The surface this binder covers, on a DUF3231 family protein from Bacillaceae, is made of helices and a long loop. It mixes aliphatic and aromatic side chains with a scattering of charges.

Target sequence: MEINHKIQLTGSEITSLWTQYQSDSLNLRVNTYMHQHIEEQNDAIRAIFQDAIAISENNLREIESLFNQVHYPIPQGFTEHDVNLDTPKLYSDNLCLKYLHEMTIHGLSAYSVALTVSTCSEMRKFFEDKNS

Starting minibinder, 86 residues: MTAEELKRVYAGLADAANAKRYALRRLERDGDPDDEEVRARKRELRREINELQNQMIEIVQANEDDEDLFMFFLETGPPIIYPPAP

Computed backbone of the complex, before any changes:
Amino acid sequence: MEINHKIQLTGSEITSLWTQYQSDSLNLRVNTYMHQHIEEQNDAIRAIFQDAIAISENNLREIESLFNQVHYPIPQGFTEHDVNLDTPKLYSDNLCLKYLHEMTIHGLSAYSVALTVSTCSEMRKFFEDKNS
Amino acid sequence: MTAEELKRVYAGLADAANAKRYALRRLERDGDPDDEEVRARKRELRREINELQNQMIEIVQANEDDEDLFMFFLETGPPIIYPPAP
Repeated sequence: MEINHKIQLTGSEITSLWTQYQSDSLNLRVNTYMHQHIEEQNDAIRAIFQDAIAISENNLREIESLFNQVHYPIPQGFTEHDVNLDTPKLYSDNLCLKYLHEMTIHGLSAYSVALTVSTCSEMRKFFEDKNS
Repeated sequence: MTAEELKRVYAGLADAANAKRYALRRLERDGDPDDEEVRARKRELRREINELQNQMIEIVQANEDDEDLFMFFLETGPPIIYPPAP
């Protein structure tokens, strides 16, 4: 199948995809950490985290494909170097579920929202300072 | 302890932990791994980070039924994530 068509995204759409990329990459890293610490006997909880990881991985791939089609650079996002996977188990299995549930309901993690706002403000300020 | 005092304490713990995580990342990148002083500093930073993280999660666990506090803790950040440098 030939997919050599060009689509155009508005600045607002690019910002939305950029924000979603940060959120899915953050969720991937947090959920990977939590998944490796779920107790062996809690198969149902482990499966929920495996599904969340797979969803985030798929979302990241879809967004990367869109950025490639519009020739927008793929954001760095949250990588495996942004989580301390050597951290001992901090969360009980049930608290891990509550965290995942709250992240799902709100659609974004607190880090992703805070970093998105901070990054955009710094970029705007940088360009404003250059024009003065 | 009031809710506002809990929020301030949690945010202060998060700031302290992040500062130590940045210091640890710098030592891991730039430090001589064969230098005992570097190894000792990394071990101490890891211990201090773990202590701060444990205090943060204890606050979360003690207040998990207070949705306003839980949202604040979520928005301030989980103790395991190291935000990218601005």

At the outset, the binder's second and third helices lie against target residues including Leu90, Leu95 and Tyr99, while its C-terminal loop reaches the target's Leu26, Val30 and Tyr33. All structures and binding effects here are computed, not measured. Each step changes the parent sequence, meaning the best design so far.

Per the model, N18R with Q61N probably impairs recognition of the target. In the parent, binder Asn18 only grazes target Tyr111, and binder Gln61 rests on target Leu95. The shorter asparagine might not reach that leucine, but the variant has no reliable pose to check.

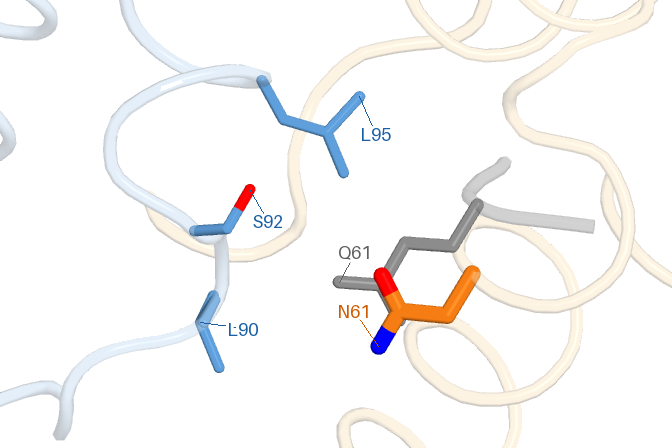
Q61N near target Leu90, Ser92 and Leu95, with the old side chain gray, the new one orange and target residues blue. Dashes in these pictures mark polar contacts in a single prediction; the text goes by what most predictions agree on, which may be fewer bonds.

If Q61Y and L74G go ahead, the parent is predicted to remain the far better binder. The variant cannot be placed confidently. Binder Leu74, on the third helix, had leaned on target Tyr99 and Met103; glycine removes that side chain and may also loosen the helix.

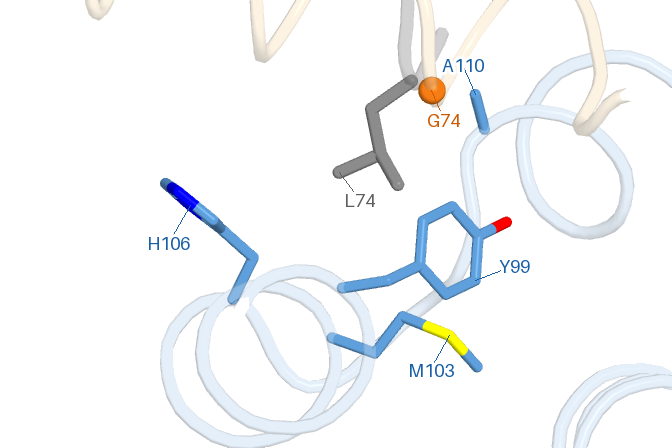
L74G, laid onto the parent's pose, with target Tyr99, Met103, His106 and Ala110.

The prediction for I57N, L74Q and I81T: strongly affinity-reducing. Each makes a hydrophobic contact residue polar. Binder Ile57 had covered target Leu90 and Tyr91, and binder Ile81 a patch including target Leu26, Val30 and Phe78. Lost nonpolar packing is a plausible cause, though no dependable pose emerges.

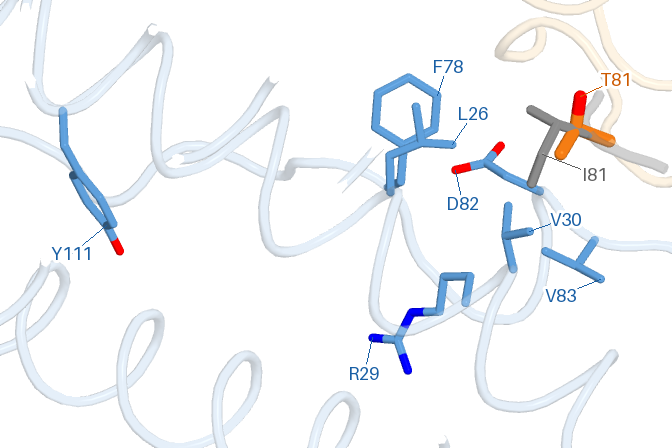
I81T among target Leu26, Val30, Phe78 and Val83.

Together, R25E, F70Q and I80F are predicted to be highly favorable for binding, and they carry forward. The pose shifts. In the binder's loop, Phe80 keeps target Val30, Tyr33 and Thr87, trades Val83 for Tyr91, and forms a backbone hydrogen bond with target Asn84. A ring plausibly suits this tyrosine-lined spot, though the credit cannot be divided.

Binder position 70 moves from target Lys98 and Glu102 to Leu95, and binder Glu67 is no longer near the like charge of Glu102. The gain comes even though binder Glu25 gives up the arginine's salt bridge to target Asp82 and hydrogen bond to His81.

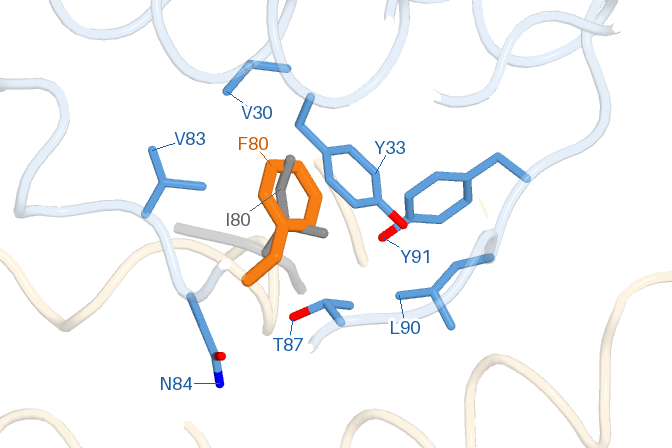
I80F with target Val30, Tyr33, Asn84 and Tyr91.

According to the model, L74F with F80I probably impairs recognition severely. Binder Phe74 touches target Met34, Tyr91 and Tyr99, just as leucine does in the new parent. Binder Ile80 keeps the backbone bond but loses target Tyr91, as does binder Val60, suggesting that coverage of this tyrosine matters.

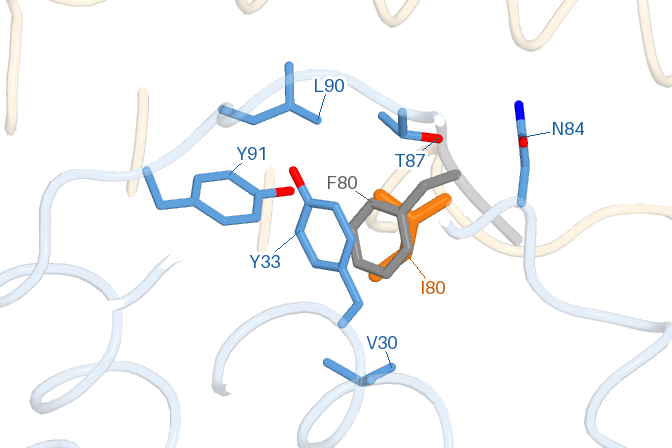
F80I beside target Val30, Tyr33, Thr87 and Tyr91.

Make Q61Y, E67P and I81V, and the parent is expected to bind much better than the result. Binder Tyr61 adds target Pro88, but Pro67 forfeits the binder's salt bridge to target Lys98. The smaller binder Val81 holds target Leu26 and Phe78 while letting go of Val30 and Val83.

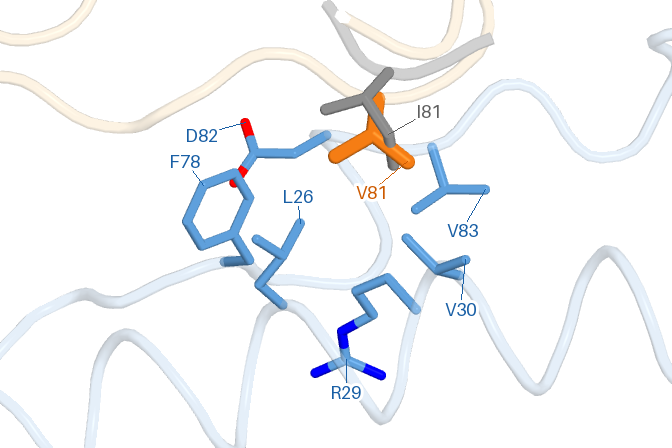
I81V with target Leu26, Val30, Phe78 and Val83.

The computed verdict on M71L with L74Y: sharply affinity-reducing. Binder Met71 spans target Leu95, Lys98, Tyr99 and Glu102, whereas leucine reaches only Tyr99, perhaps for want of methionine's length and flexibility. Binder Tyr74 meanwhile exchanges target Tyr91 for Val30.

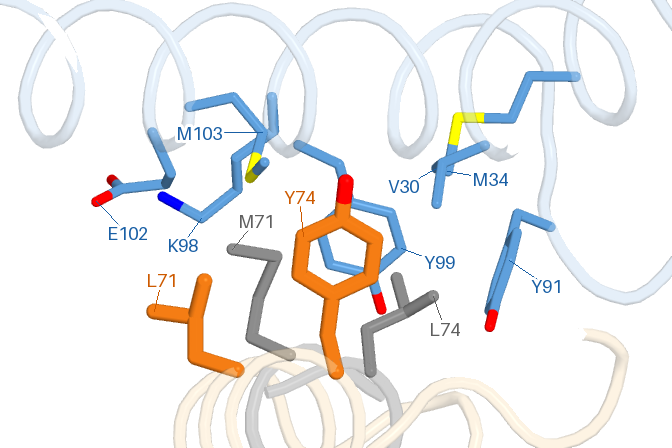
L74Y and M71L with target Met34, Tyr91, Lys98, Tyr99 and Glu102.

N18R with Q70L is modelled as favorable for binding, and both join the parent sequence. Binder position 18 has no stable target contact before or after, and position 70 stays on target Leu95. Leucine may be a better nonpolar partner there than glutamine, but the contacts alone do not explain the gain.

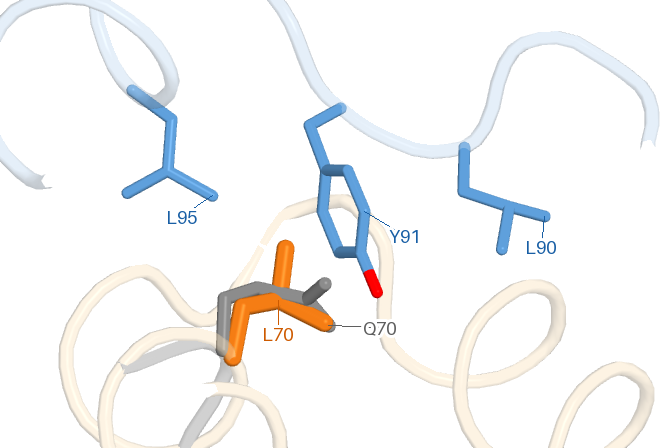
Q70L beside target Leu90, Tyr91 and Leu95.

The model suggests that N50K, E58A and F80I probably weaken recognition. Binder positions 50 and 58 make no lasting contact in either form. Binder Ile80 loses target Val30, Tyr91 and the backbone bond to Asn84, making it the likeliest cause, though the salt bridge to target Lys98 also disappears.

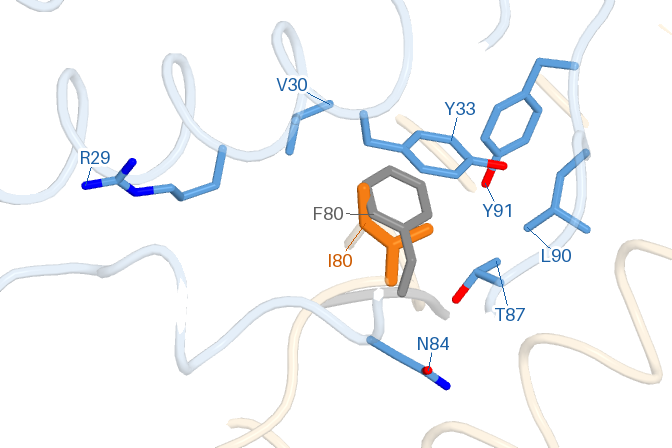
F80I with target Val30, Tyr33, Asn84 and Tyr91.

With L70F, E75D and F80Y in place, the design is expected to fall far behind the parent as a binder. Binder Phe70 adds target Tyr91 and Tyr99, binder Tyr80 adds target Leu90, and binder Asp75 makes no steady contact. However, the pose shifts, and the binder's Glu67 and Met71 come off target Leu95. The extra bulk may displace useful packing.

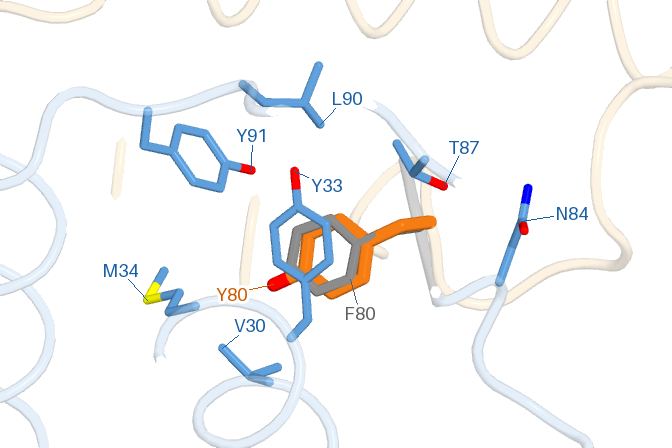
F80Y among target Val30, Tyr33, Leu90 and Tyr91.

The predicted effect of L74Y with P84N: affinity-reducing. Binder Tyr74 again swaps target Tyr91 for Val30, and binder Met71 loses target Leu95, hinting that the ring fits less well than leucine. Binder Asn84 merely brushes target His81.

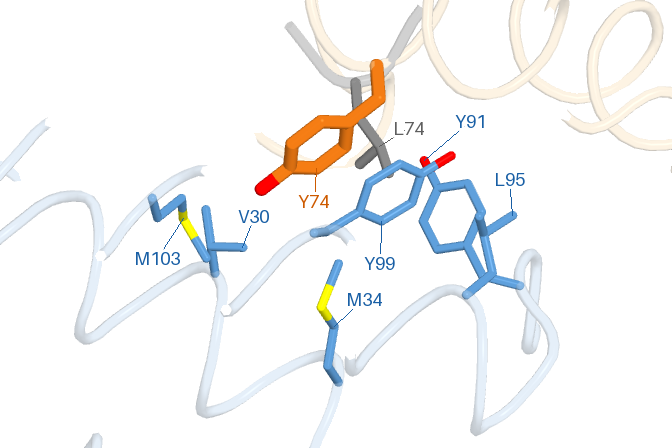
L74Y with target Val30, Met34, Tyr91 and Tyr99.

L70Y with P79I is computed to be very unfavorable for binding. In the parent, binder Leu70 sits on target Leu95, and binder Pro79 skims target Leu90 and Tyr91. Tyrosine may crowd the site and losing proline may slacken the loop, but without a trustworthy pose both ideas are conjecture.

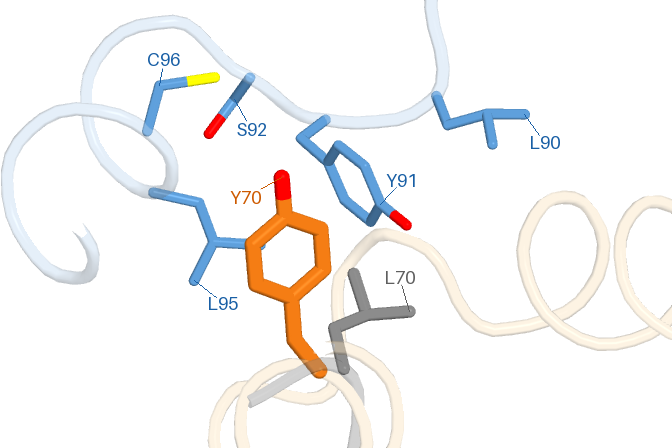
L70Y, laid onto the parent's pose, with target Leu90, Tyr91 and Leu95.

Per the model, Q61L, F80I and I81K probably damage recognition badly. No confident placement is found. Binder Gln61 had touched target Leu90, and the loop changes remove the binder's Phe80 ring while putting a charge where isoleucine met target Leu26, Arg29, Val30 and Phe78. A mostly oily patch beside an arginine seems a poor home for lysine.

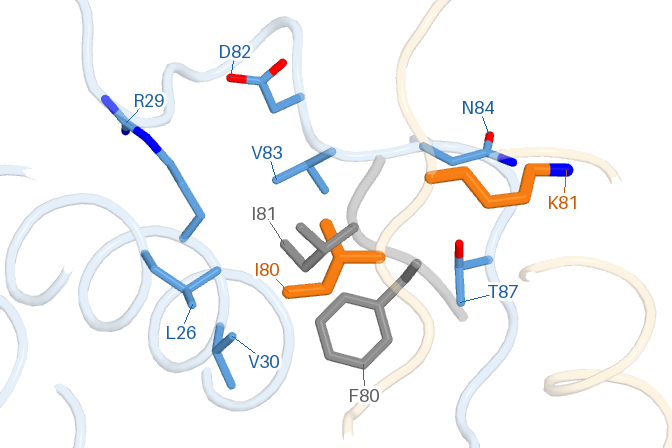
F80I and I81K with target Leu26, Arg29, Val30 and Thr87.

If E67D and F80I go ahead, the parent is predicted to stay the better binder. The shorter binder Asp67 loses the salt bridge to target Lys98, although binder Asp68 picks it up. Binder Ile80 once more misses target Tyr91, which may be the greater cost.

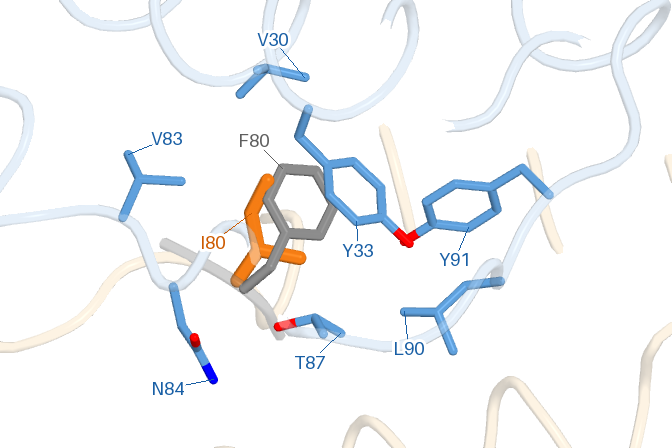
F80I near target Val30, Tyr33, Thr87 and Tyr91.

The model's label for E67W, L74A and P84R: strongly affinity-reducing. Binder Arg84 gains a salt bridge to target Asp82, a hydrogen bond to the Gly77 backbone and contact with Phe78. These apparently cannot offset the losses: binder Trp67 cannot pair its way into a salt bridge with target Lys98, and binder Ala74 falls short of target Met34 and Tyr91.

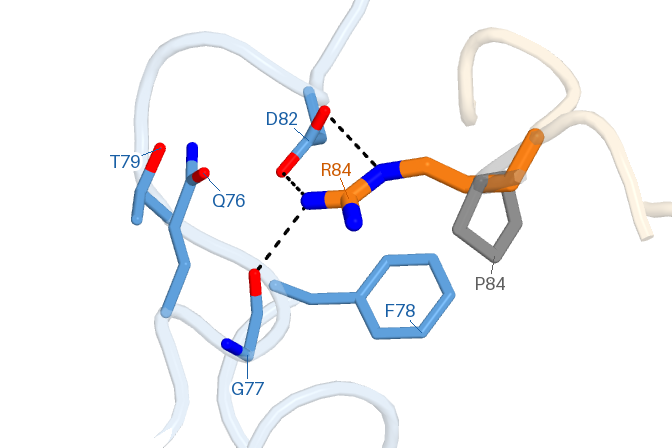
P84R with target Gly77, Phe78 and Asp82.

I57S, P79D and F80V are predicted to be deeply unfavorable for binding. The pose is uncertain, so only the parent offers clues. Serine and aspartate put polar groups where the binder meets target Leu90, and valine offers the target's Tyr33 and Tyr91 much less surface than phenylalanine does.

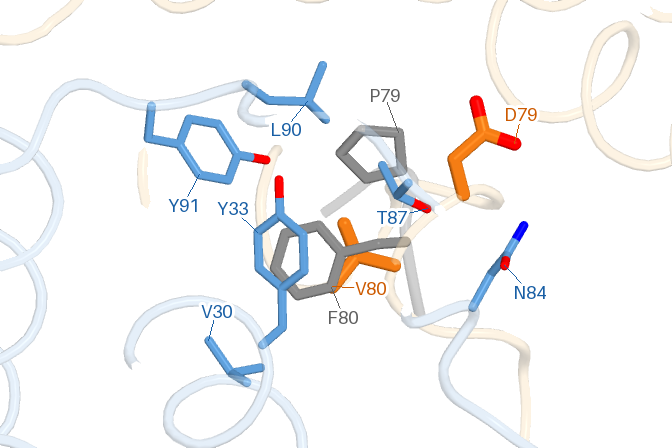
F80V and P79D with target Tyr33, Thr87, Leu90 and Tyr91.

By the model's account, D68A, L74Y and I81K probably impair recognition greatly. The pose shifts, and binder Ala68 loses a marginal touch on target Lys98. Binder Tyr74 drops target Tyr91, while binder Lys81 retains only target Leu26, consistent with a charge being ill suited to that patch.

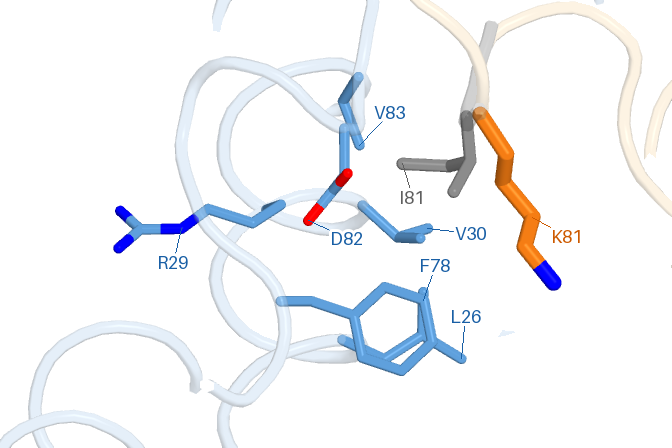
I81K among target Leu26, Arg29, Val30 and Phe78.

The best design overall carries N18R, R25E, F70L and I80F. It has a confidently modelled interface and is predicted to bind far better than the starting design.

Final sequence: MTAEELKRVYAGLADAARAKRYALERLERDGDPDDEEVRARKRELRREINELQNQMIEIVQANEDDEDLLMFFLETGPPFIYPPAP

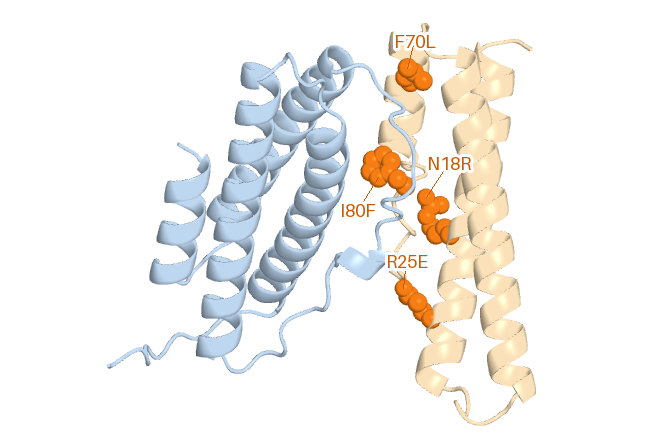
The final complex, with the target pale blue, the binder pale orange and side chains that differ from the start as orange spheres.

The predictions favor a binder that covers this target's nonpolar surface with closely fitted side chains, though every step combines changes, so each preference is an inference. In the binder's loop, they favor phenylalanine at 80, against target Val30, Tyr33 and Tyr91, and isoleucine at 81, against target Leu26 and Phe78. Backbone hydrogen bonds from binder Phe80 and Tyr82 to target Asn84 and Asp82 secure that stretch.

On the binder's helices, the favored set is Ile57, Val60 and Gln61 around target Leu90, leucine at 70 on target Leu95, flexible methionine at 71, leucine at 74 among target Met34, Tyr91 and Tyr99, and glutamate at 67 to pair with target Lys98. The predictions argue against aromatic rings at binder positions 70 and 74, small or polar residues at 57, 74 and 81, lysine at 81, and smaller aliphatic replacements for Phe80.